Mutating a minibinder against a PqqD family protein

The target is a PqqD family protein from Eubacteriales.

Target sequence: MKLKKEMLTHFMDGSQVMVSTDKDVFSGIVTSNKTAAFIIDCLKEETTPDDIKKAMFDKYDAPMDIISSDVDDVISKLRSIGVIDE

Starting binder sequence: NPKLNENGLTKYEQFLKDRSTNEGFEAYPLDQSDKFVDKLYKKDPKKYGVDGKSKEEVKKYIEDLHDGLVESIRTGKFDKEIYLKLDIILKAQ

Predicted structure:
Amino acid sequence: MKLKKEMLTHFMDGSQVMVSTDKDVFSGIVTSNKTAAFIIDCLKEETTPDDIKKAMFDKYDAPMDIISSDVDDVISKLRSIGVIDE
Amino acid sequence: NPKLNENGLTKYEQFLKDRSTNEGFEAYPLDQSDKFVDKLYKKDPKKYGVDGKSKEEVKKYIEDLHDGLVESIRTGKFDKEIYLKLDIILKAQ
């Protein structure tokens, strides 16, 4: 899975914005905190949910049940707005 | 290994801090800008530059911000107007 190529991100002041160069892909603005931004950044290259969860664990050393829930939530939201290539 | 990072935090403490800021993930579709307007008006419409604007004017403001963000990210150049609008959006969380 990978973020669609039209998606652009910018990190500023502890938050990230995401927009699309193609309004037919996504027409809007996404804001993300630092953990969601890290998950989105992993999706800039071809990856899997399991590899994202491993990267989160390596960065944060947090319980895997919390990490898995956070990763699955962000992926579900990204899918719901149509910005993921599977 | 509960070692401290450059912020004086363990990795897990850093996780809790990074996780607790803002609403995590929020999508603002351009056709649903009314939710965003309501959030800004509830906080402080004069501070966020939307005081006295109609819903249509705020929708255009959000559309102009979107188009400006695309150009700014693509070129790496953020002018003062786009920077201020972006700061407003990010602090409205």

All structures and outcomes here are predictions from a structural model, plausible but untested by experiment.

Q: What do Q14L, F15Y, G24S and L30K do to the starting binder?

A: The model finds this mutant less likely to bind. Binder Tyr15 adds a hydrogen bond to target Asp70, and Leu14 rests against target Tyr60. However, Lys30 puts a positive charge near the target's Lys23, and that repulsion may outweigh the gains. The starting design remains the running best.

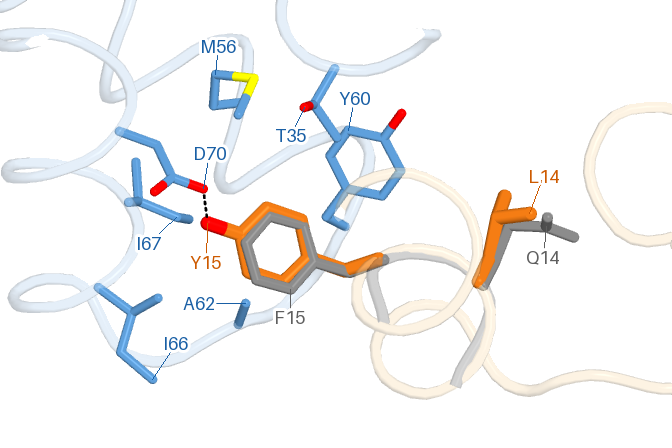
F15Y and Q14L near target Tyr60 and Asp70, with old side chains gray, new ones orange and target residues blue. These views use one predicted model apiece and draw its polar contacts as dashes; a bond that most other predictions lack is treated as absent in the text.

Q: How does the starting binder fare with E26T, L69F and F78L?

A: It becomes far more likely to bind, by the model, and all three mutations carry forward. The larger Phe69 reaches target Val17 and Ile29 as well as Val19. Thr26 keeps the backbone hydrogen bond to target Thr31, and Leu78 still meets target His10. Elsewhere, binder Glu63 gains a salt bridge to target Lys23. No single change can be credited.

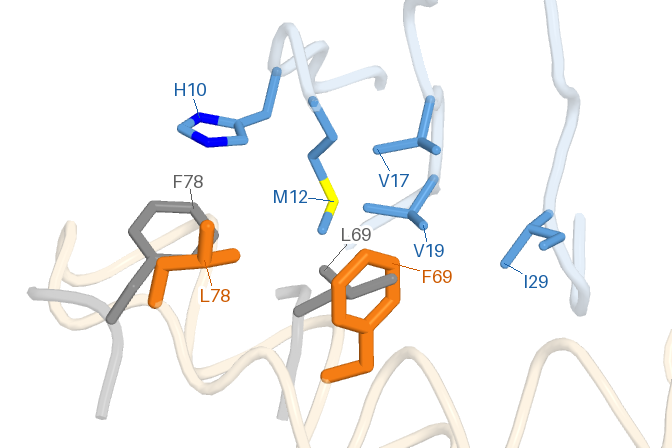
L69F and F78L beside target His10, Val17, Val19 and Ile29.

Q: What if this running best takes Y28V, P29V, L30Q and H66D?

A: Binding is predicted to be less likely. The binder shifts, and the backbone bond to target Ile29 passes from its position 28 to 29. Asp66 loses the histidine's contacts with target Lys23, Ser27 and Gly28, while binder Gly24 loses its bond to target Asn33. The strand pairing seems to have slipped.

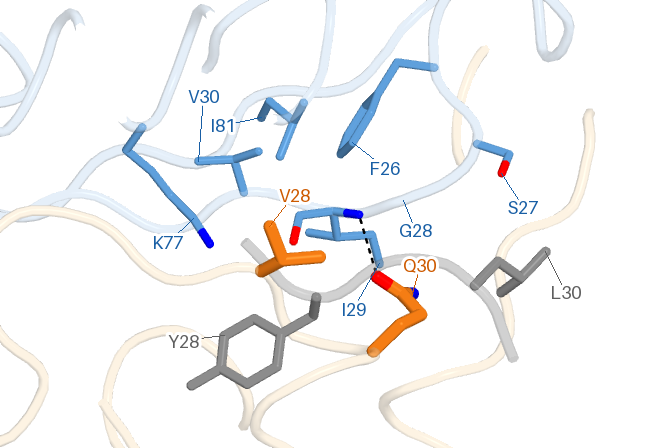
Y28V and L30Q near target Phe26, Gly28, Ile29 and Ile81.

Q: What comes of F25M, T26E and I73V?

A: The modelled chance of binding is about the same, so the running best stays. Met25 fills the phenylalanine's site among target Val30, Ile40 and Leu78, adding a backbone hydrogen bond to target Lys77. Glu26 preserves the bond to target Thr31, and the shorter Val73 lets go of target His10.

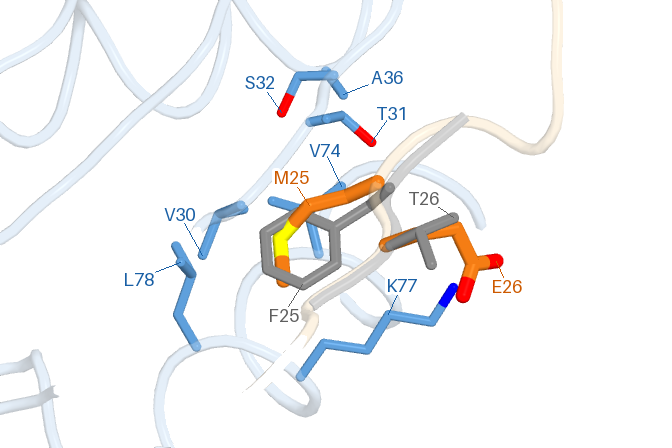
F25M and T26E with target Val30, Thr31, Lys77 and Leu78.

Q: And K11E, A27M and I73L?

A: This mutant is less likely to bind, according to the model. Glu11 gives up the lysine's hydrogen bond to the backbone of target Asp58 and brings a negative charge close to target Asp61. Leu73 loses target Leu8. These costs may exceed the value of Met27 reaching target Val30 and Lys77.

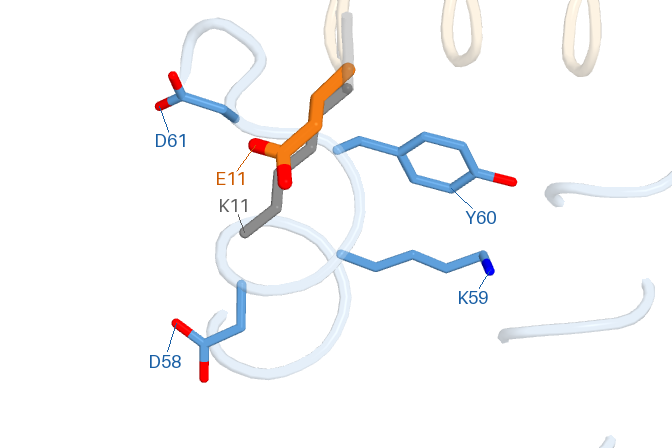
K11E beside target Asp58 and Asp61.

Q: What happens when K11E comes with P29I, I73A and K80R?

A: The model again rates binding less likely. Glu11 now forms a salt bridge with target Lys59, but the bond to target Asp58 is gone, as is binder Tyr12's backbone bond to target Tyr60. Ala73 is probably too short to cover target Leu8, His10 and Val19. Contacts at binder positions 29 and 80 are unchanged.

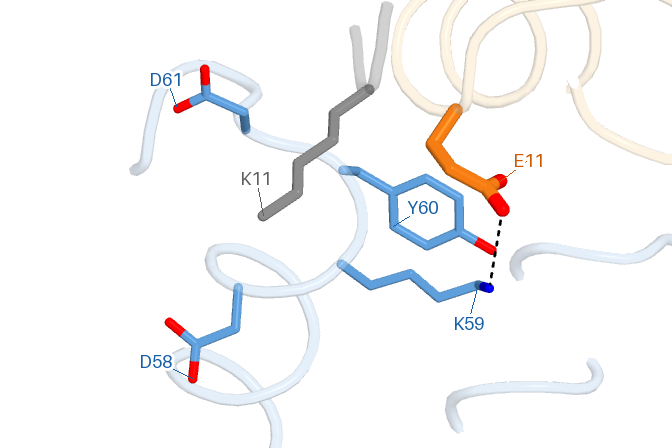
K11E beside target Lys59 and Tyr60.

Q: How do A27G, Y28W, L30D and L90M affect the binder?

A: They make it far less likely to bind in the model. Backbone hydrogen bonds to target Ser27, Ile29, Thr31 and Asn33 all disappear, and neither Asp30 nor Met90 holds a lasting contact. Flexible glycine and bulky tryptophan may together unsettle the binder strand that pairs with the target.

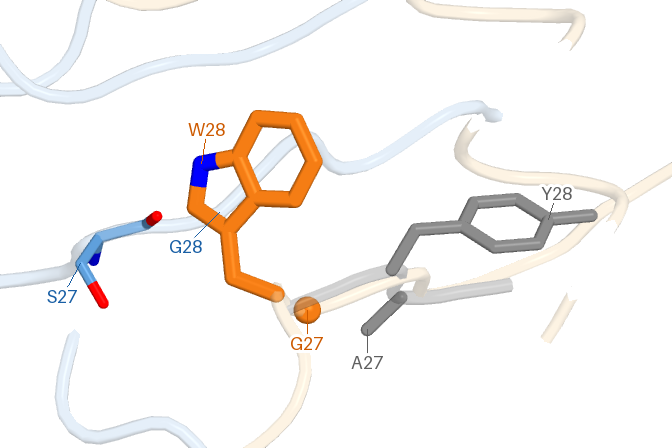
Y28W and A27G near target Ser27 and Gly28, with the old binder overlaid on the new pose.

Q: What about K11A, F15H, R19Y and F69Y?

A: Predicted binding becomes less likely. Ala11 no longer reaches the target, His15 abandons the phenylalanine's patch at target Tyr60, Ala62 and Ile66, and neutral Tyr19 cannot replace the salt bridge to target Asp70. Tyr69 keeps the same partners, so the loosened first helix is the likelier cause.

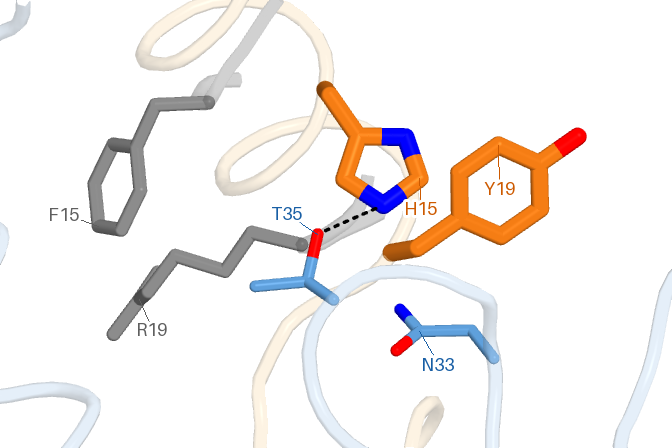
F15H and R19Y near target Asn33 and Thr35, with the old binder overlaid on the new pose.

Q: Where do F25M, F69L, I73V and L78F lead?

A: The mutant is more likely to bind, by the model, and becomes the running best. Met25 keeps most of the phenylalanine's hydrophobic contacts and adds the backbone bond to target Lys77. Val73 retains target Leu8, His10 and Val19.

The other two mutations restore starting residues: Leu69 touches only target Val19, while Phe78 spans target His10 and Met12. F25M and I73V bring no gain in their earlier pairing with T26E, so the benefit appears to depend on the combination.

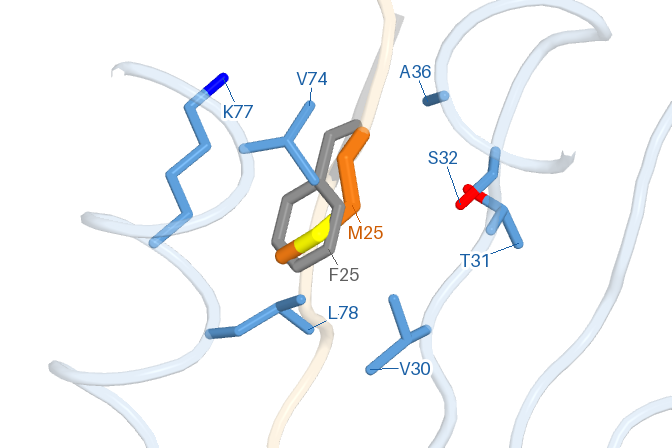
F25M among target Val30, Lys77 and Leu78.

Q: How does this running best respond to E23D, M25A, F78Y and L90I?

A: By the model, it is far less likely to bind. Ala25 keeps the backbone bond to target Lys77 but withdraws from target Val30, Ile40 and Leu78, and emptying that hydrophobic site is plausibly the main cost. Tyr78 also loses target Met12, Ile90 trades target Ile29 for Ser15, and Asp23 drops an already faint contact.

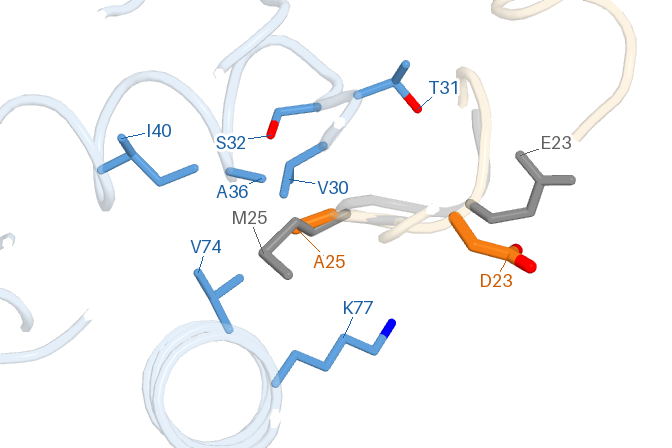
M25A and E23D near target Val30, Ile40 and Lys77.

Q: What follows from D67R, V73T, R74Q and Y83F?

A: The model sees little difference in the likelihood of binding, and the mutations are not kept. Arg67 forfeits the salt bridge to target Lys23, and Thr73 loses target His10. Gln74 stays against target Leu8, while Phe83 adds target Thr31. That salt bridge seems dispensable.

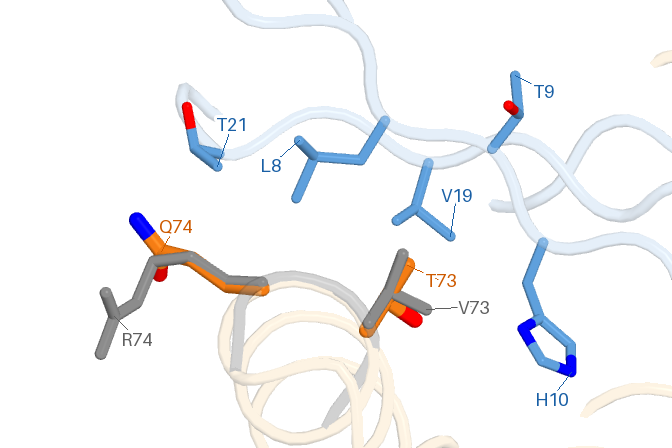
V73T and R74Q with target Leu8, His10 and Val19.

Q: What is the effect of L30Y, V70Y, F78L and D87L?

A: The result is less likely to bind, the model suggests. Binder Val70 lies against target Val19, Ser20 and Thr21, whereas tyrosine keeps only the last, perhaps because its ring fits poorly. Binder Glu63 also loses its salt bridge to target Lys23. The other mutated positions retain their partners.

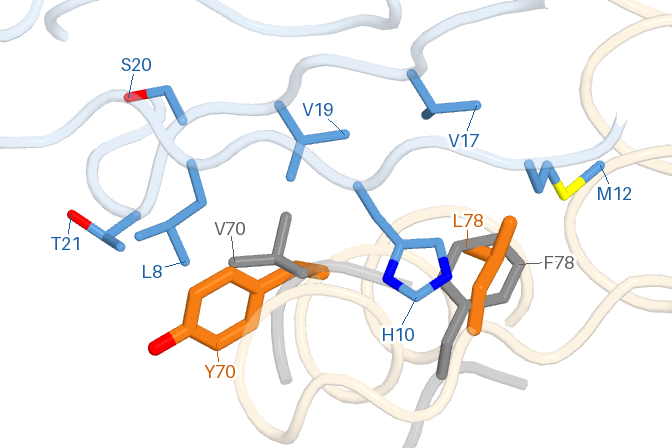
V70Y and F78L near target His10, Met12, Val19 and Thr21.

Q: How about D18N, D67N, V73L and L86I?

A: Binding is about as likely as before in the model, leaving the running best in place. The amides partly stand in for the acids: Asn18 still hydrogen-bonds to target Tyr60, and Asn67 holds target Lys23 by a hydrogen bond instead of a salt bridge. Leu73 adds target Thr9, and binder position 86 makes little contact either way.

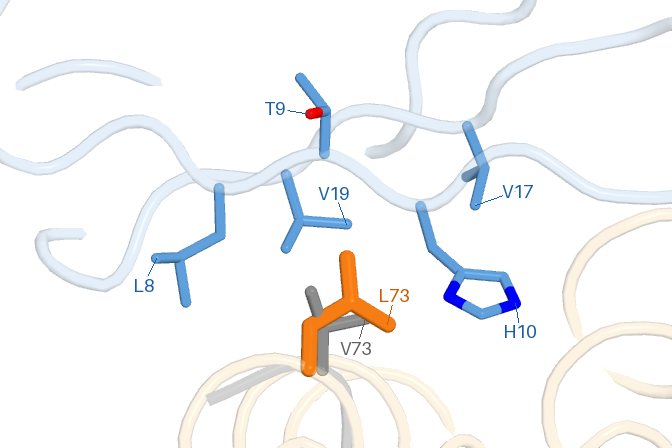
V73L beside target Leu8, Thr9, His10 and Val19.

Q: What do F15T, R19H and F78T bring?

A: They leave the binder less likely to bind, by the model. Small, polar Thr15 only grazes the patch that phenylalanine covers, His19 loses the salt bridge to target Asp70, and binder Lys11 loses its bond to target Asp58. A new hydrogen bond from Thr78 to target His10 apparently cannot compensate.

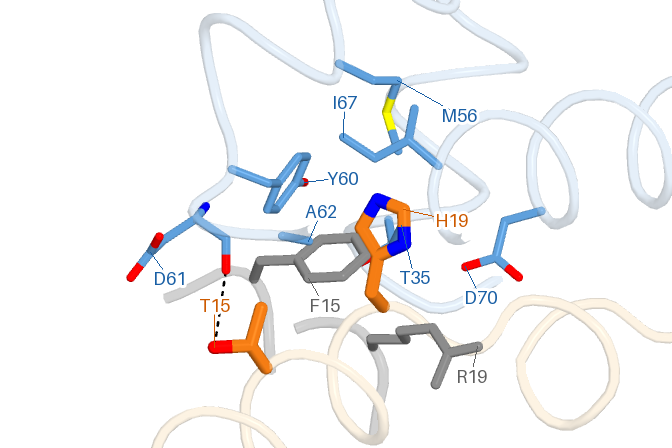
R19H and F15T near target Thr35, Tyr60, Ala62 and Asp70.

Q: And F15W, R19M, D67G and F78Y?

A: Here too the model makes binding less likely. Trp15 keeps the phenylalanine's partners and adds target Met56, and Tyr78 holds its contacts. But Met19 and Gly67 lose the salt bridges to target Asp70 and Lys23. Since losing the latter is tolerated with Arg67, the likelier costs are the missing Arg19 and a glycine within a helix.

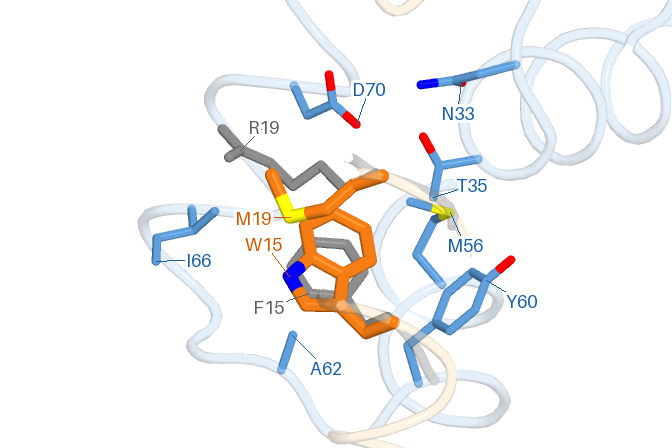
F15W and R19M with target Met56, Tyr60 and Asp70.

Q: How does a mutant with Y12W, D18F and Y28M fare?

A: It is predicted to be far less likely to bind. Two hydrogen bonds to target Tyr60 vanish, one from the backbone of binder position 12 and one from binder Asp18, whose replacement has no polar side chain. Met28 preserves the pairing with target Ile29, which points to the first helix as the trouble.

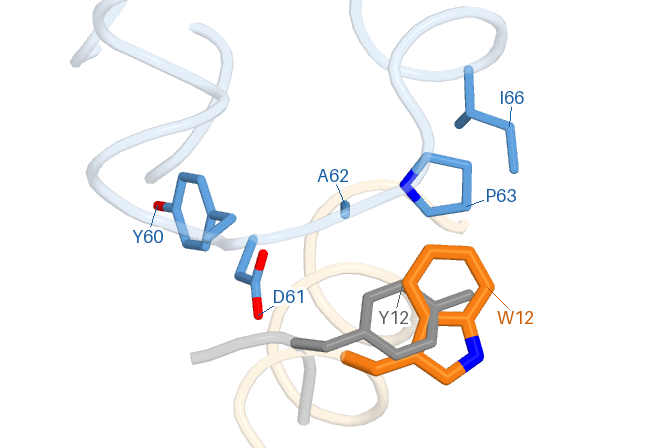
Y12W beside target Tyr60, Ala62, Pro63 and Ile66.

Q: What happens with D18Q, T26F and K80R?

A: The model judges binding less likely, though the contacts do not explain why. Gln18 keeps the hydrogen bond to target Tyr60, Phe26 the backbone bond to target Thr31, and Arg80 the salt bridge to target Asp13. Binder Lys11 merely loses touch with target Lys59.

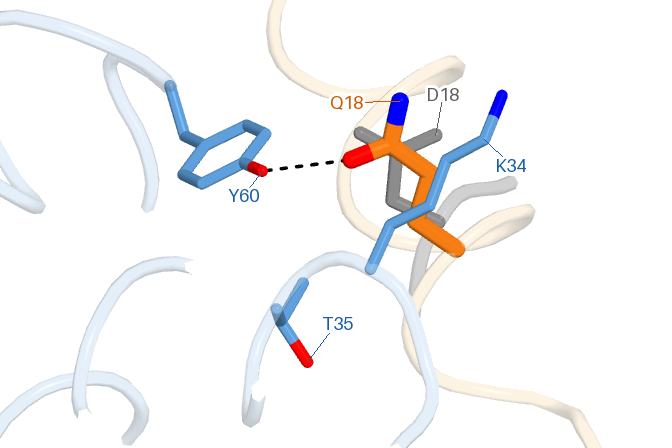
D18Q with target Lys34, Thr35 and Tyr60.

Q: What comes of L30F, L69P, V73I and L90F?

A: Binding becomes far less likely in the model. Pro69 and Ile73 both lose target Val19, although Phe30 broadens its contacts and Phe90 stays on target Ile29. Proline cannot donate the backbone hydrogen bond a helix relies on, so it may distort the binder's third helix.

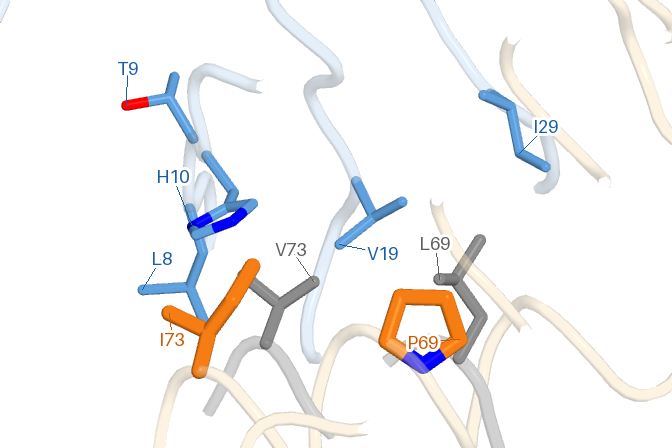
V73I and L69P near target Leu8, His10 and Val19.

Q: What if the binder takes Y12H, Q14I, G24N and R74S?

A: The predicted likelihood of binding hardly moves, and the running best stands. His12 preserves the backbone bond to target Tyr60, and Ile14 leans on that same residue. Asn24 adds hydrogen bonds to target Asn33 and Thr35. Perhaps offsetting this, Ser74 nearly leaves target Leu8 and binder Arg19 loses its bond to target Asn33.

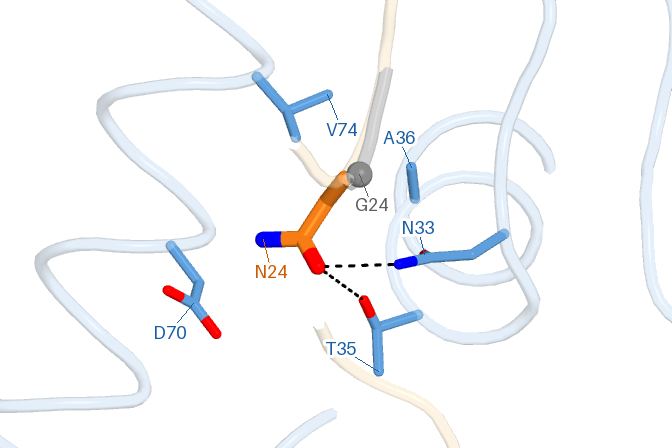
G24N beside target Asn33 and Thr35.

The best design overall carries F25M, E26T and I73V, and by the model it is far more likely to bind than the starting binder.

Final sequence: NPKLNENGLTKYEQFLKDRSTNEGMTAYPLDQSDKFVDKLYKKDPKKYGVDGKSKEEVKKYIEDLHDGLVESVRTGKFDKEIYLKLDIILKAQ

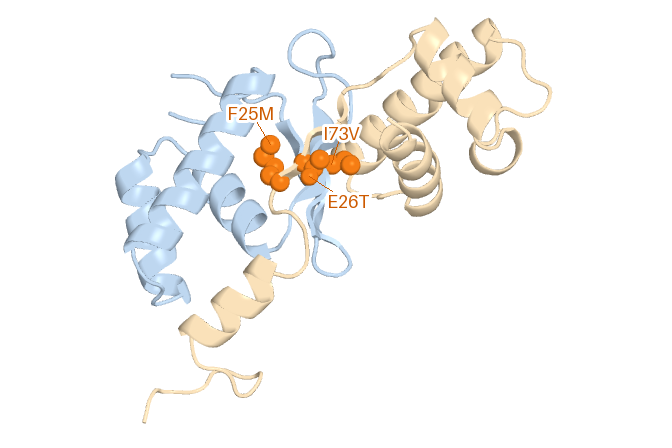
The final complex, with the target pale blue, the binder pale orange and side chains that differ from the start as orange spheres.

Q: What does this target want from a binder?

A: The predictions favor a binder whose positions 24, 26, 28 and 30 pair, backbone to backbone, with target Asn33, Thr31, Ile29 and Ser27. Methionine or phenylalanine at binder position 25 fills the adjoining hydrophobic site.

In the binder's first helix, they favor lysine at 11 near target Asp58, phenylalanine at 15, a short hydrogen-bonding side chain at 18 for target Tyr60, and arginine at 19 opposite target Asp70. Moderately sized hydrophobic residues at binder positions 69, 70 and 73 cover target Val19 and its neighbors, with Phe78 against target His10 and Met12. Binder positions 67 and 74 appear more forgiving.

Because the mutations come in groups, the warnings are inferences. The predictions argue against alanine at binder position 25 or 73, glutamate at 11, tyrosine at 70, proline or glycine in the third helix, and changes that break the strand pairing or the hydrogen bonds to target Tyr60.